Variants of an antibody Fv against a bacterial HIT domain-containing protein

The starting design was an antibody Fv that sat on a bacterial HIT domain-containing protein, across a patch of loops, strands and helix. All structures and outcomes given here came from computation, and none was measured.

Target: MPYQYDDQNIFAKILRGEIPNQTVLETEHTLAFRDIAPKAPEHILVIPKGPYVALDHFCAEASDAEIVDFHRAVAEICKMIGAGPGDGGDGFRGITNAGENGVQEVPHYHLHILAGRPLGPMLLMR

Starting design: VH: QVQLQQSGPRLVRPSQTLSLTCAISGDSISKNFAYWSWIRQSPSRGLEWLGRTLYDGEFYNKYAVSVESRITVNPDTSRNQFTLQLNSVTPEDTALYYCARLPAFSRASDDSFYWGQGTLVTVSS VL: QSALTQPASVSGSPGQSITISCTGTSSDGGRLNFVHWYQQHPDKAPKVLLYEVSKRASGVSSRFSGSKSGNTASLTISGLQAEDQADYHCQSFRNISRLVFGGGTKLTVL

Structure prediction before any mutation:
């Protein structure tokens, strides 16, 4: 099935200003805000403003400007929080989920940036 | 209602270990994302953050680069307190030492800031 | 790692406005969005005035205001009063795990 964007998801509502958010950074094409149920001392969600459901949808269909803007925003966020190892930070983990096996809960492409402690193994042991 | 009460010796000999305790009332040391910190103050250096412990399912410690080879911050959940240990002290470690509950990065609110009363520690022979 | 830079002292007369700066390096810029300001009277622990640049702590007069531009955060005290005589400290983060203070500013009310 081709991707079908449902504009009633919670991130779409945030983008329209219908629900408040604790903004970390906003650019022409990107919004970053704090997760309300953080899984780490720093937990930031980075989303495109355009209607993309998942990473592969964004990568396939977003404009070059949107793609560049998104990744430049990620770099600025990592610099702002000082998590980048290249800036002497202790590191971070970027996570994006897609579909059922990825356990995607909001059908709007988003990247989690998690930082502030050791984050454990990539997956739980079976 | 949150109070931090400090205790510990006020005179320490060079090369020995400086040990201070911060007892917490009105709050829990297992409060998520609080920075349970040690800070010292001297006329020559002003306020200097030394390190902190942080609870997020476990305790995670971070220290200032200037002291990280000599410092340990130990949380104690059963006593609801945290301690500072600073090894191999010299007279340059003479300062007024504070414990504090400070907010984590990006998590400050009106009730995020609490300081202990301060303990003047002299390091001399 | 160097402290944030504050002027060592500032003075003003009652009723005047004064500004205390807190300057970091270019790598500190975004983290200064999370700067906190403390007031410290003699023989007392620091007390938070402003947090995250410009948010006033409970009970703090609207005479205290904060701002940030680039790598510099500023505390402004308008309508200066005798009881404002104290030391003032800025505090930011070297990274999300490590804190840094400014060198402190002694405010004298003339």
């Amino acid at each position: 099935m081709p991707y079908q964007y449902d504009d009633q998801n919670i991130f779409a509502k945030i983008l329209r200003g219908e629900i408040p958010n604790q903004t970390v950074l906003e650019t022409e094409h990107t919004l970053a805000f704090r997760d309300i149920a953080p899984k780490a001392p720093e937990h930031i969600l980075v989303i495109p403003k355009g209607p993309y459901v998942a990473l592969d949808h964004f990568c396939a269909e977003a404009s070059d400007a949107e793609i560049v803007d998104f990744h430049r925003a990620v770099a600025e966020i990592c610099k702002m929080i000082g998590a980048g190892p290249g800036d002497g930070g202790d590191g971070f983990r970027g996570i994006t989920n897609a579909g059922e096996n990825g356990v995607q809960e909001v059908p709007h492409y988003h990247l989690h940036i998690l930082a502030g402690r050791p984050l454990g193994p990539m997956l739980l042991m079976r | 209602q949150v109070q931090l009460q400090q205790s510990g010796p006020r005179l320490v000999r060079p090369s020995q270990t400086l040990s201070l305790t911060c007892a917490i009332s009105g709050d829990s040391i297992s409060k998520n994302f609080a920075y349970w910190s040690w800070i010292r103050q001297s006329p020559s250096r002003g306020l200097e953050w030394l390190g902190r412990t942080l609870y997020d399912g476990e305790f995670y410690n971070k220290y200032a680069v200037s002291v990280e080879s000599r410092i340990t911050v130990n949380p104690d959940t059963s006593r609801n307190q945290f301690t500072l240990q600073l090894n191999s002290v010299t007279p340059e470690d003479t300062a007024l030492y504070y414990c504090a509950r400070l907010p984590a990065f990006s998590r400050a609110s009106d009730d995020s800031f609490y300081w202990g009363q301060g303990t003047l520690v002299t390091v001399s022979s | 790692q160097s402290a944030l830079t504050q002027p060592a002292s500032v003075s003003g007369s009652p009723g005047q406005s004064i500004t205390i700066s807190c300057t970091g390096t270019s790598s500190d810029g975004g983290r200064l969005n999370f700067v906190h300001w403390y007031q410290q009277h003699p023989d007392k622990a620091p007390k938070v005035l402003l947090y995250e640049v410009s948010k006033r702590a409970s009970g703090v007069s609207s005479r205290f205001s904060g701002s940030k531009s680039g790598n510099t955060a500023s505390l402004t005290i308008s309508g200066l009063q005798a009881e404002d005589q104290a030391d003032y400290h800025c505090q930011s983060f070297r990274n999300i795990s490590r804190l840094v203070f400014g060198g402190g500013t002694k405010l004298t009310v003339l």

Binder residues carry the prefix H: (heavy chain) or L: (light chain) and are numbered sequentially along each chain; unprefixed residues are the target's. H:Phe33 lay against Pro38, Ala40 and Pro41, and H:Leu54 also touched Pro41. H:Tyr60 rested on Arg117 and Pro118, while salt bridges joined H:Asp56 to Arg117 and H:Lys62 to Asp90. In CDR-H3, H:Phe105 met Glu42 and Ile81, H:Ser106 hydrogen-bonded to Arg34 and Glu42, and H:Arg107 reached the loop around Pro38. The light chain mainly covered Lys79 to Gly82. Each mutant was made from, and compared with, the best design so far, termed the working design.

L:Asn95Ser, in CDR-L3, was computed to be unfavorable. The asparagine had leaned on Gly82, which the shorter serine may have been unable to reach, but the mutant could not be placed reliably enough to tell.

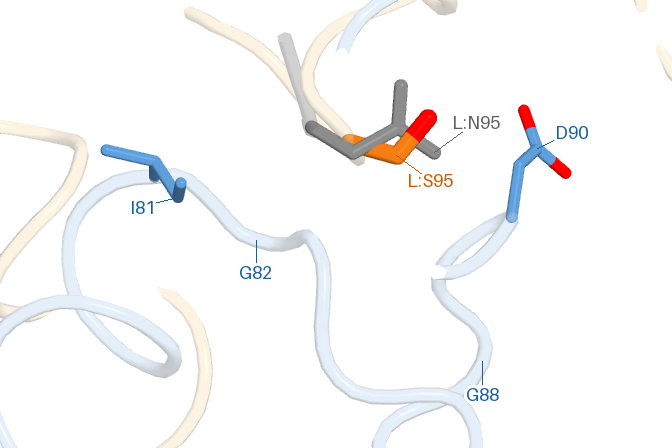
L:Asn95Ser near Gly82 and Gly88, with the old side chain in gray, the new one in orange and target residues in blue. In every panel, a dashed line is a polar contact in that particular model; the text follows the consensus of the predictions, so the two can differ.

H:Ser106Lys, in CDR-H3, was inferior by the score. Serine had hydrogen-bonded to both Arg34 and Glu42. No dependable pose emerged for lysine, though a long cation would plausibly be a poor substitute for a small hydroxyl in close-range bonds.

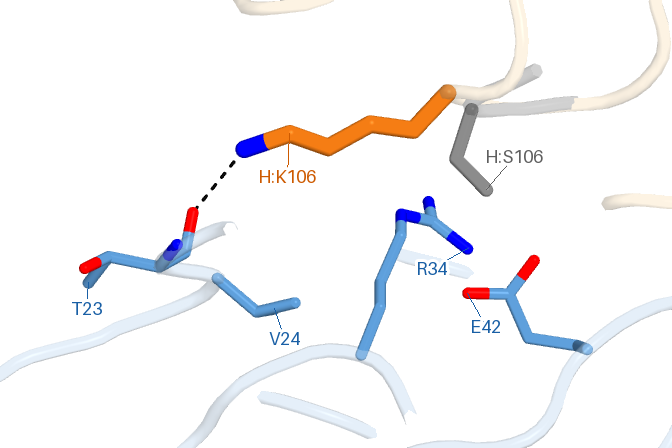
H:Ser106Lys beside Arg34 and Glu42.

H:Leu54Phe, in CDR-H2, was predicted to destabilize the complex. Leucine had made a nonpolar contact with Pro41. The mutant's placement was uncertain, so crowding by the larger ring was only a possible cause.

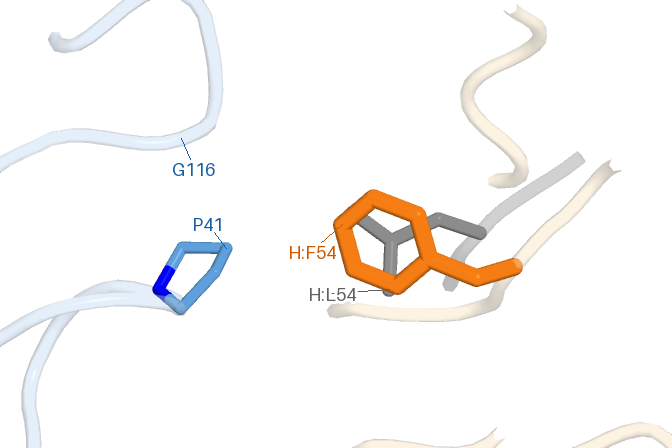
H:Leu54Phe with Pro41 and Gly116.

H:Leu54Val was computed to be unfavorable and likewise gave no trustworthy pose. With a larger and a smaller hydrophobic residue both set aside, leucine's length and shape seemed the better match for Pro41.

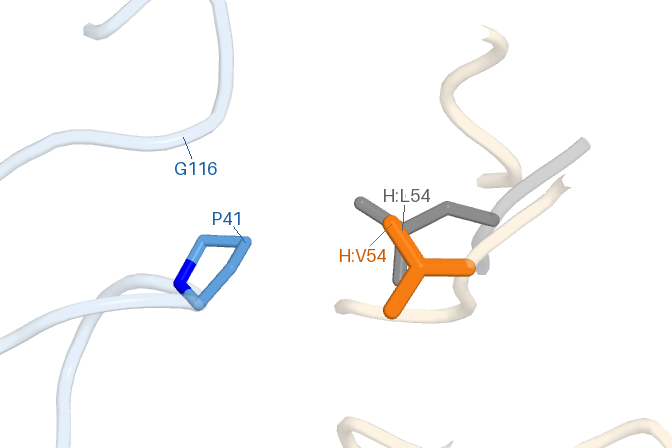
H:Leu54Val with Pro41 and Gly116.

H:Ala104Thr, in CDR-H3, was superior by the score and replaced the start as the working design. Alanine had made no consistent contact, and threonine only grazed Pro41 and Glu42. Its neighbors changed more: the backbones of H:Phe105 and H:Ser106 gained hydrogen bonds to Glu42, and H:Arg107 gained one to the Asp35 backbone, while H:Ser106 gave up its side-chain bond to Arg34. The β-branched threonine may have steadied the loop in a shape that presented its backbone to Glu42.

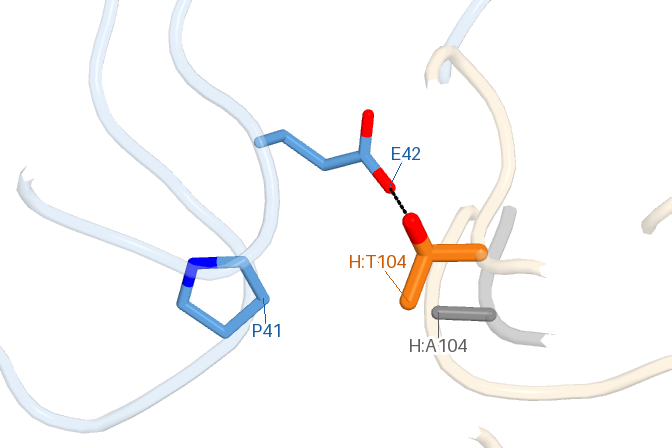
H:Ala104Thr next to Pro41 and Glu42.

L:Arg31Lys, in CDR-L1, was computed to be neutral and was not kept. In the working design the arginine only brushed Lys79, Met80 and Asp87. Lysine held no lasting contact, although L:Asn95 gained a hydrogen bond to the Gly88 backbone and contact with Gly89. Exchanging cations at so loosely engaged a position apparently mattered little.

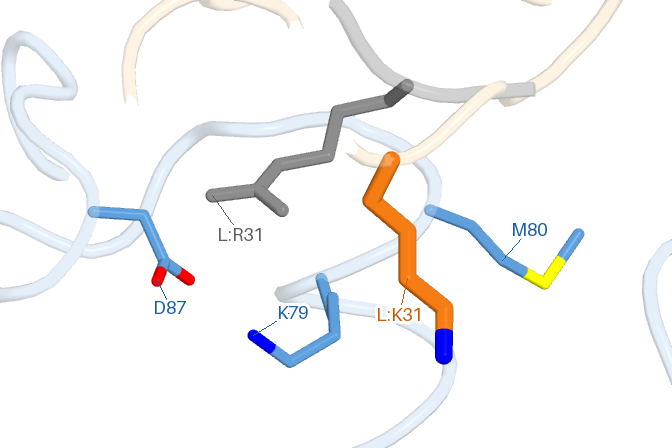
L:Arg31Lys with Lys79, Met80 and Asp87.

H:Phe105Ile was predicted to stabilize the complex greatly and was carried forward. Phenylalanine had lain on Met80 and Ile81; isoleucine fitted against Glu42 and Ile81 and kept the backbone hydrogen bond to Glu42. Around it, H:Thr104 gained a hydrogen bond to the Pro41 backbone, L:Arg31 settled on Met80 and L:Phe34 on Ile81, while the H:Ser106 backbone lost its bond to Arg34. Isoleucine's compact, branched shape may have let both chains close in on the target.

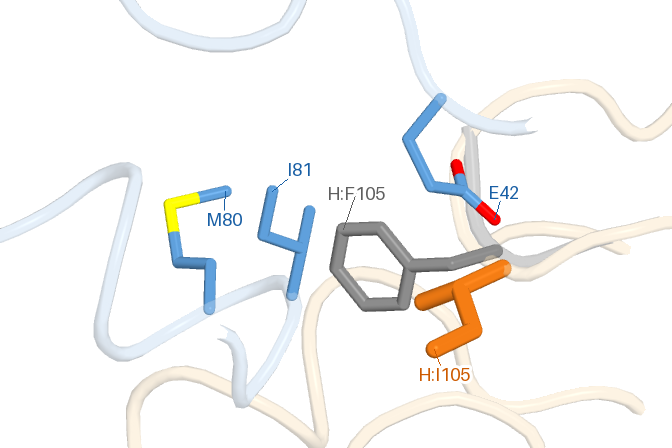
H:Phe105Ile among Glu42, Met80 and Ile81.

H:Arg107Gln was about level by the score, so arginine stayed. It had touched Arg34 and Pro38 and hydrogen-bonded to the backbones of Asp35 and His43, at the price of placing its positive charge near that of Arg34. Glutamine kept only the Arg34 contact, and the H:Ser106 backbone regained its bond to that residue. This bond and the relief of repulsion perhaps offset the losses.

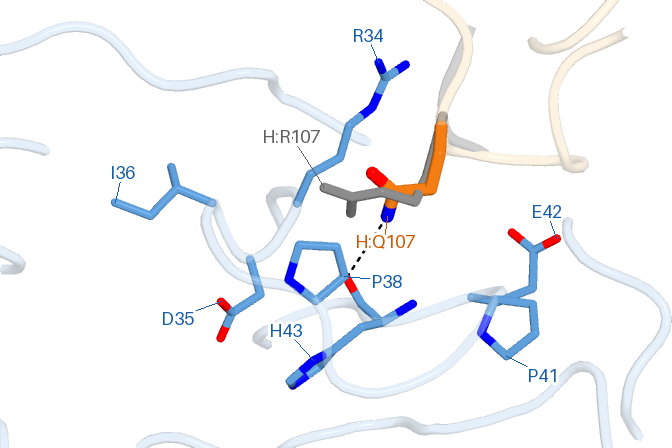
H:Arg107Gln with Arg34, Asp35, Pro38 and His43.

H:Phe33Tyr, in CDR-H1, left the predicted stability essentially unchanged and was not adopted. Both rings covered Pro38, Ala40 and Pro41, and tyrosine added hydrogen bonds to the backbones of Pro38 and Ala40. These may merely have repaid the cost of taking its hydroxyl out of water.

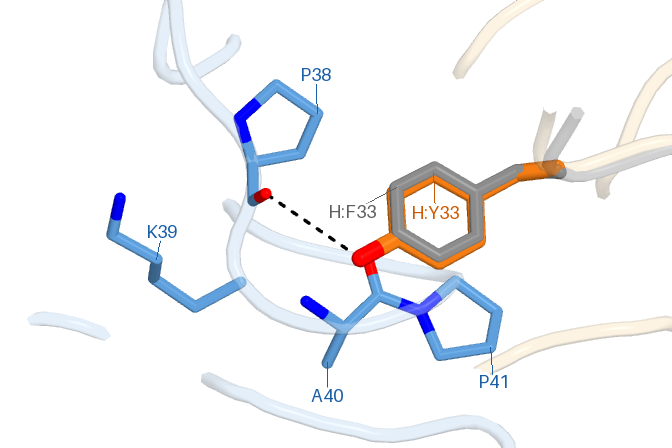
H:Phe33Tyr at the loop from Pro38 to Pro41.

H:Ser106Arg was computed to be strongly unfavorable. In the working design, serine held Glu42 through both its backbone and its hydroxyl. Arginine could in principle pair with glutamate, but the mutant had no well-defined pose. As with lysine, this suggested that opposite charge could not replace a short, well-placed hydrogen bond donor.

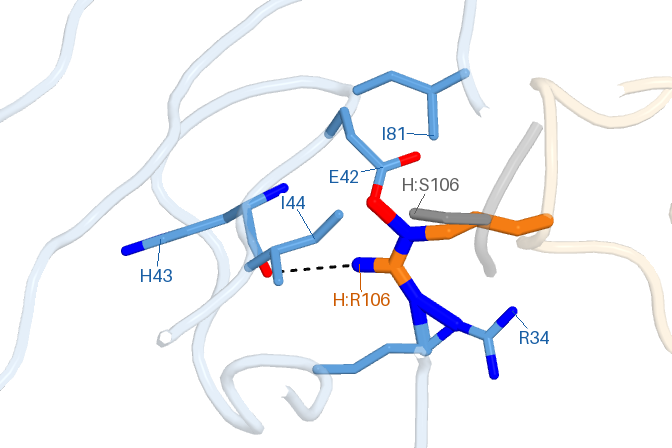
H:Ser106Arg with Arg34, Glu42, Ile44 and Ile81.

L:Ile96Arg, in CDR-L3, was computed to be favorable and entered the working design. Isoleucine had touched Ala83, Ala115 and Gly116, whereas arginine lay against Asp90 and formed a salt bridge with it. The benefit probably came from bringing a long, positive side chain to this acidic loop.

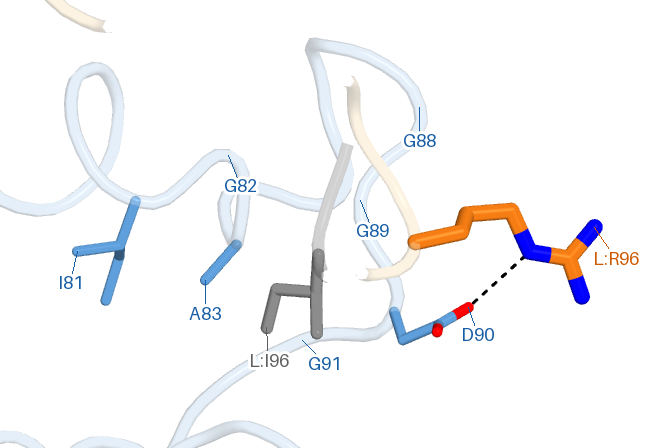
L:Ile96Arg with Ala83, Gly88, Gly89 and Asp90.

H:Ser106Gly was far inferior by the score. The change removed the hydroxyl that had bonded to Glu42 and may also have loosened the loop, though no reliable pose was available to show it. Bulk alone therefore seemed insufficient to explain the losses at this position; all three replacements lacked serine's hydroxyl.

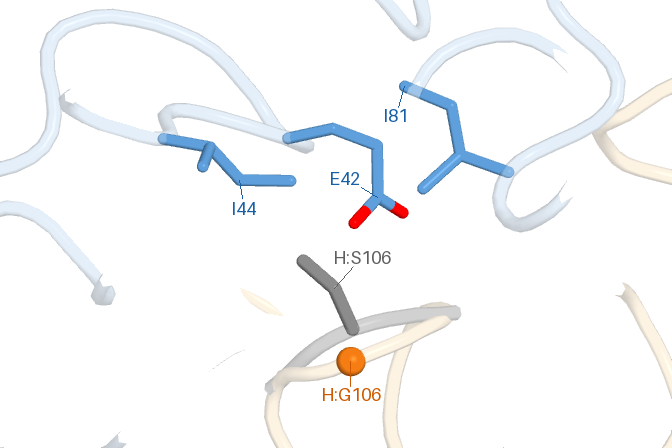
H:Ser106Gly laid onto the earlier design's pose, with Glu42, Ile44 and Ile81.

H:Ile105Leu was predicted to destabilize the complex severely. Leucine kept the backbone bond to Glu42 and the contact with Ile81, but no longer packed against Glu42, and H:Thr104 lost its packing on Pro41. New hydrogen bonds from L:Lys55 to Gln22 and from L:Arg96 to the Gly88 backbone did not compensate. Since the two residues are isomers, the position of the branch probably mattered, although these modest shifts did not fully explain so large a loss.

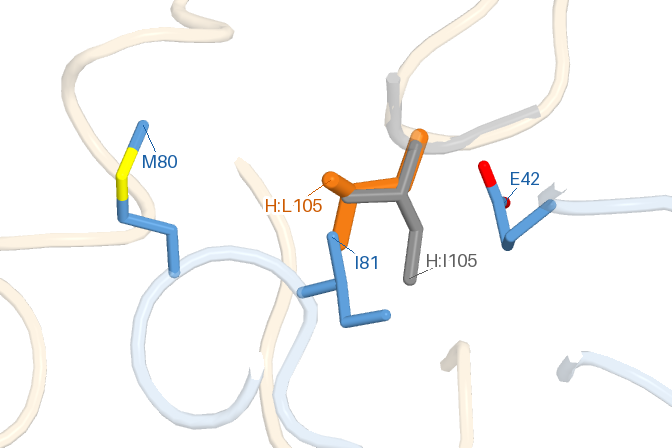
H:Ile105Leu among Glu42, Met80 and Ile81.

H:Ile105Asn was computed to be highly unfavorable. Isoleucine had offered a nonpolar surface to Ile81 and Glu42, which a polar amide without a β-branch would be expected to mimic poorly. The mutant's own contacts could not be established.

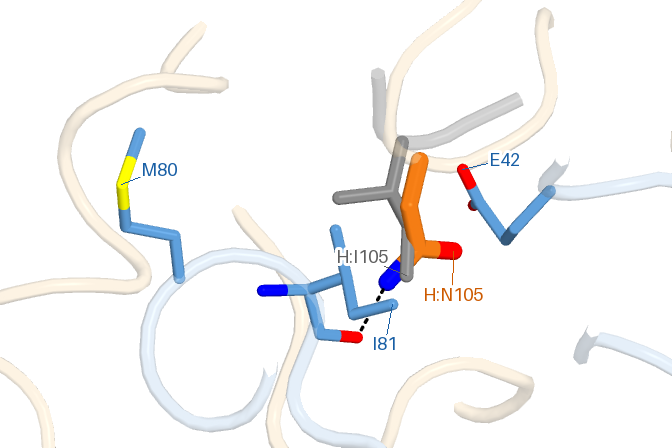
H:Ile105Asn with Glu42, Met80 and Ile81.

The best design overall combined H:Ala104Thr, H:Phe105Ile and L:Ile96Arg. It was far superior to the start by the score, and its interface was predicted with confidence.

Final design: VH: QVQLQQSGPRLVRPSQTLSLTCAISGDSISKNFAYWSWIRQSPSRGLEWLGRTLYDGEFYNKYAVSVESRITVNPDTSRNQFTLQLNSVTPEDTALYYCARLPTISRASDDSFYWGQGTLVTVSS VL: QSALTQPASVSGSPGQSITISCTGTSSDGGRLNFVHWYQQHPDKAPKVLLYEVSKRASGVSSRFSGSKSGNTASLTISGLQAEDQADYHCQSFRNRSRLVFGGGTKLTVL

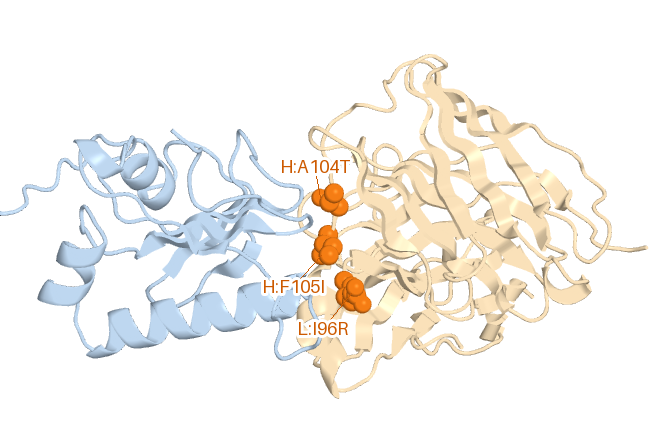
The final complex, with the target in pale blue, the binder in pale orange and side chains that differ from the start as orange spheres.

Against this target, the predictions favored a CDR-H3 organized around Glu42: threonine at H:104 to hydrogen-bond with it and the Pro41 backbone, β-branched isoleucine at H:105 to fit against it and Ile81, and serine at H:106 to hold it by backbone and hydroxyl. They also favored arginine at L:96, joining H:Lys62 at Asp90, leucine at H:54 on Pro41, and asparagine over serine at L:95, which finally lay on Gly88. Either phenylalanine or tyrosine served at H:33. H:Asp56 and H:Tyr60 at Arg117, and L:Phe34 on Met80 and Ile81, supported the interface but were never varied.

The changes to avoid, by the same predictions, were long cations or glycine at H:106, phenylalanine, leucine or asparagine at H:105, and phenylalanine or valine at H:54. Lysine at L:31 and glutamine at H:107 were tolerated without benefit, and added hydrogen bonds did not by themselves ensure a better computed outcome.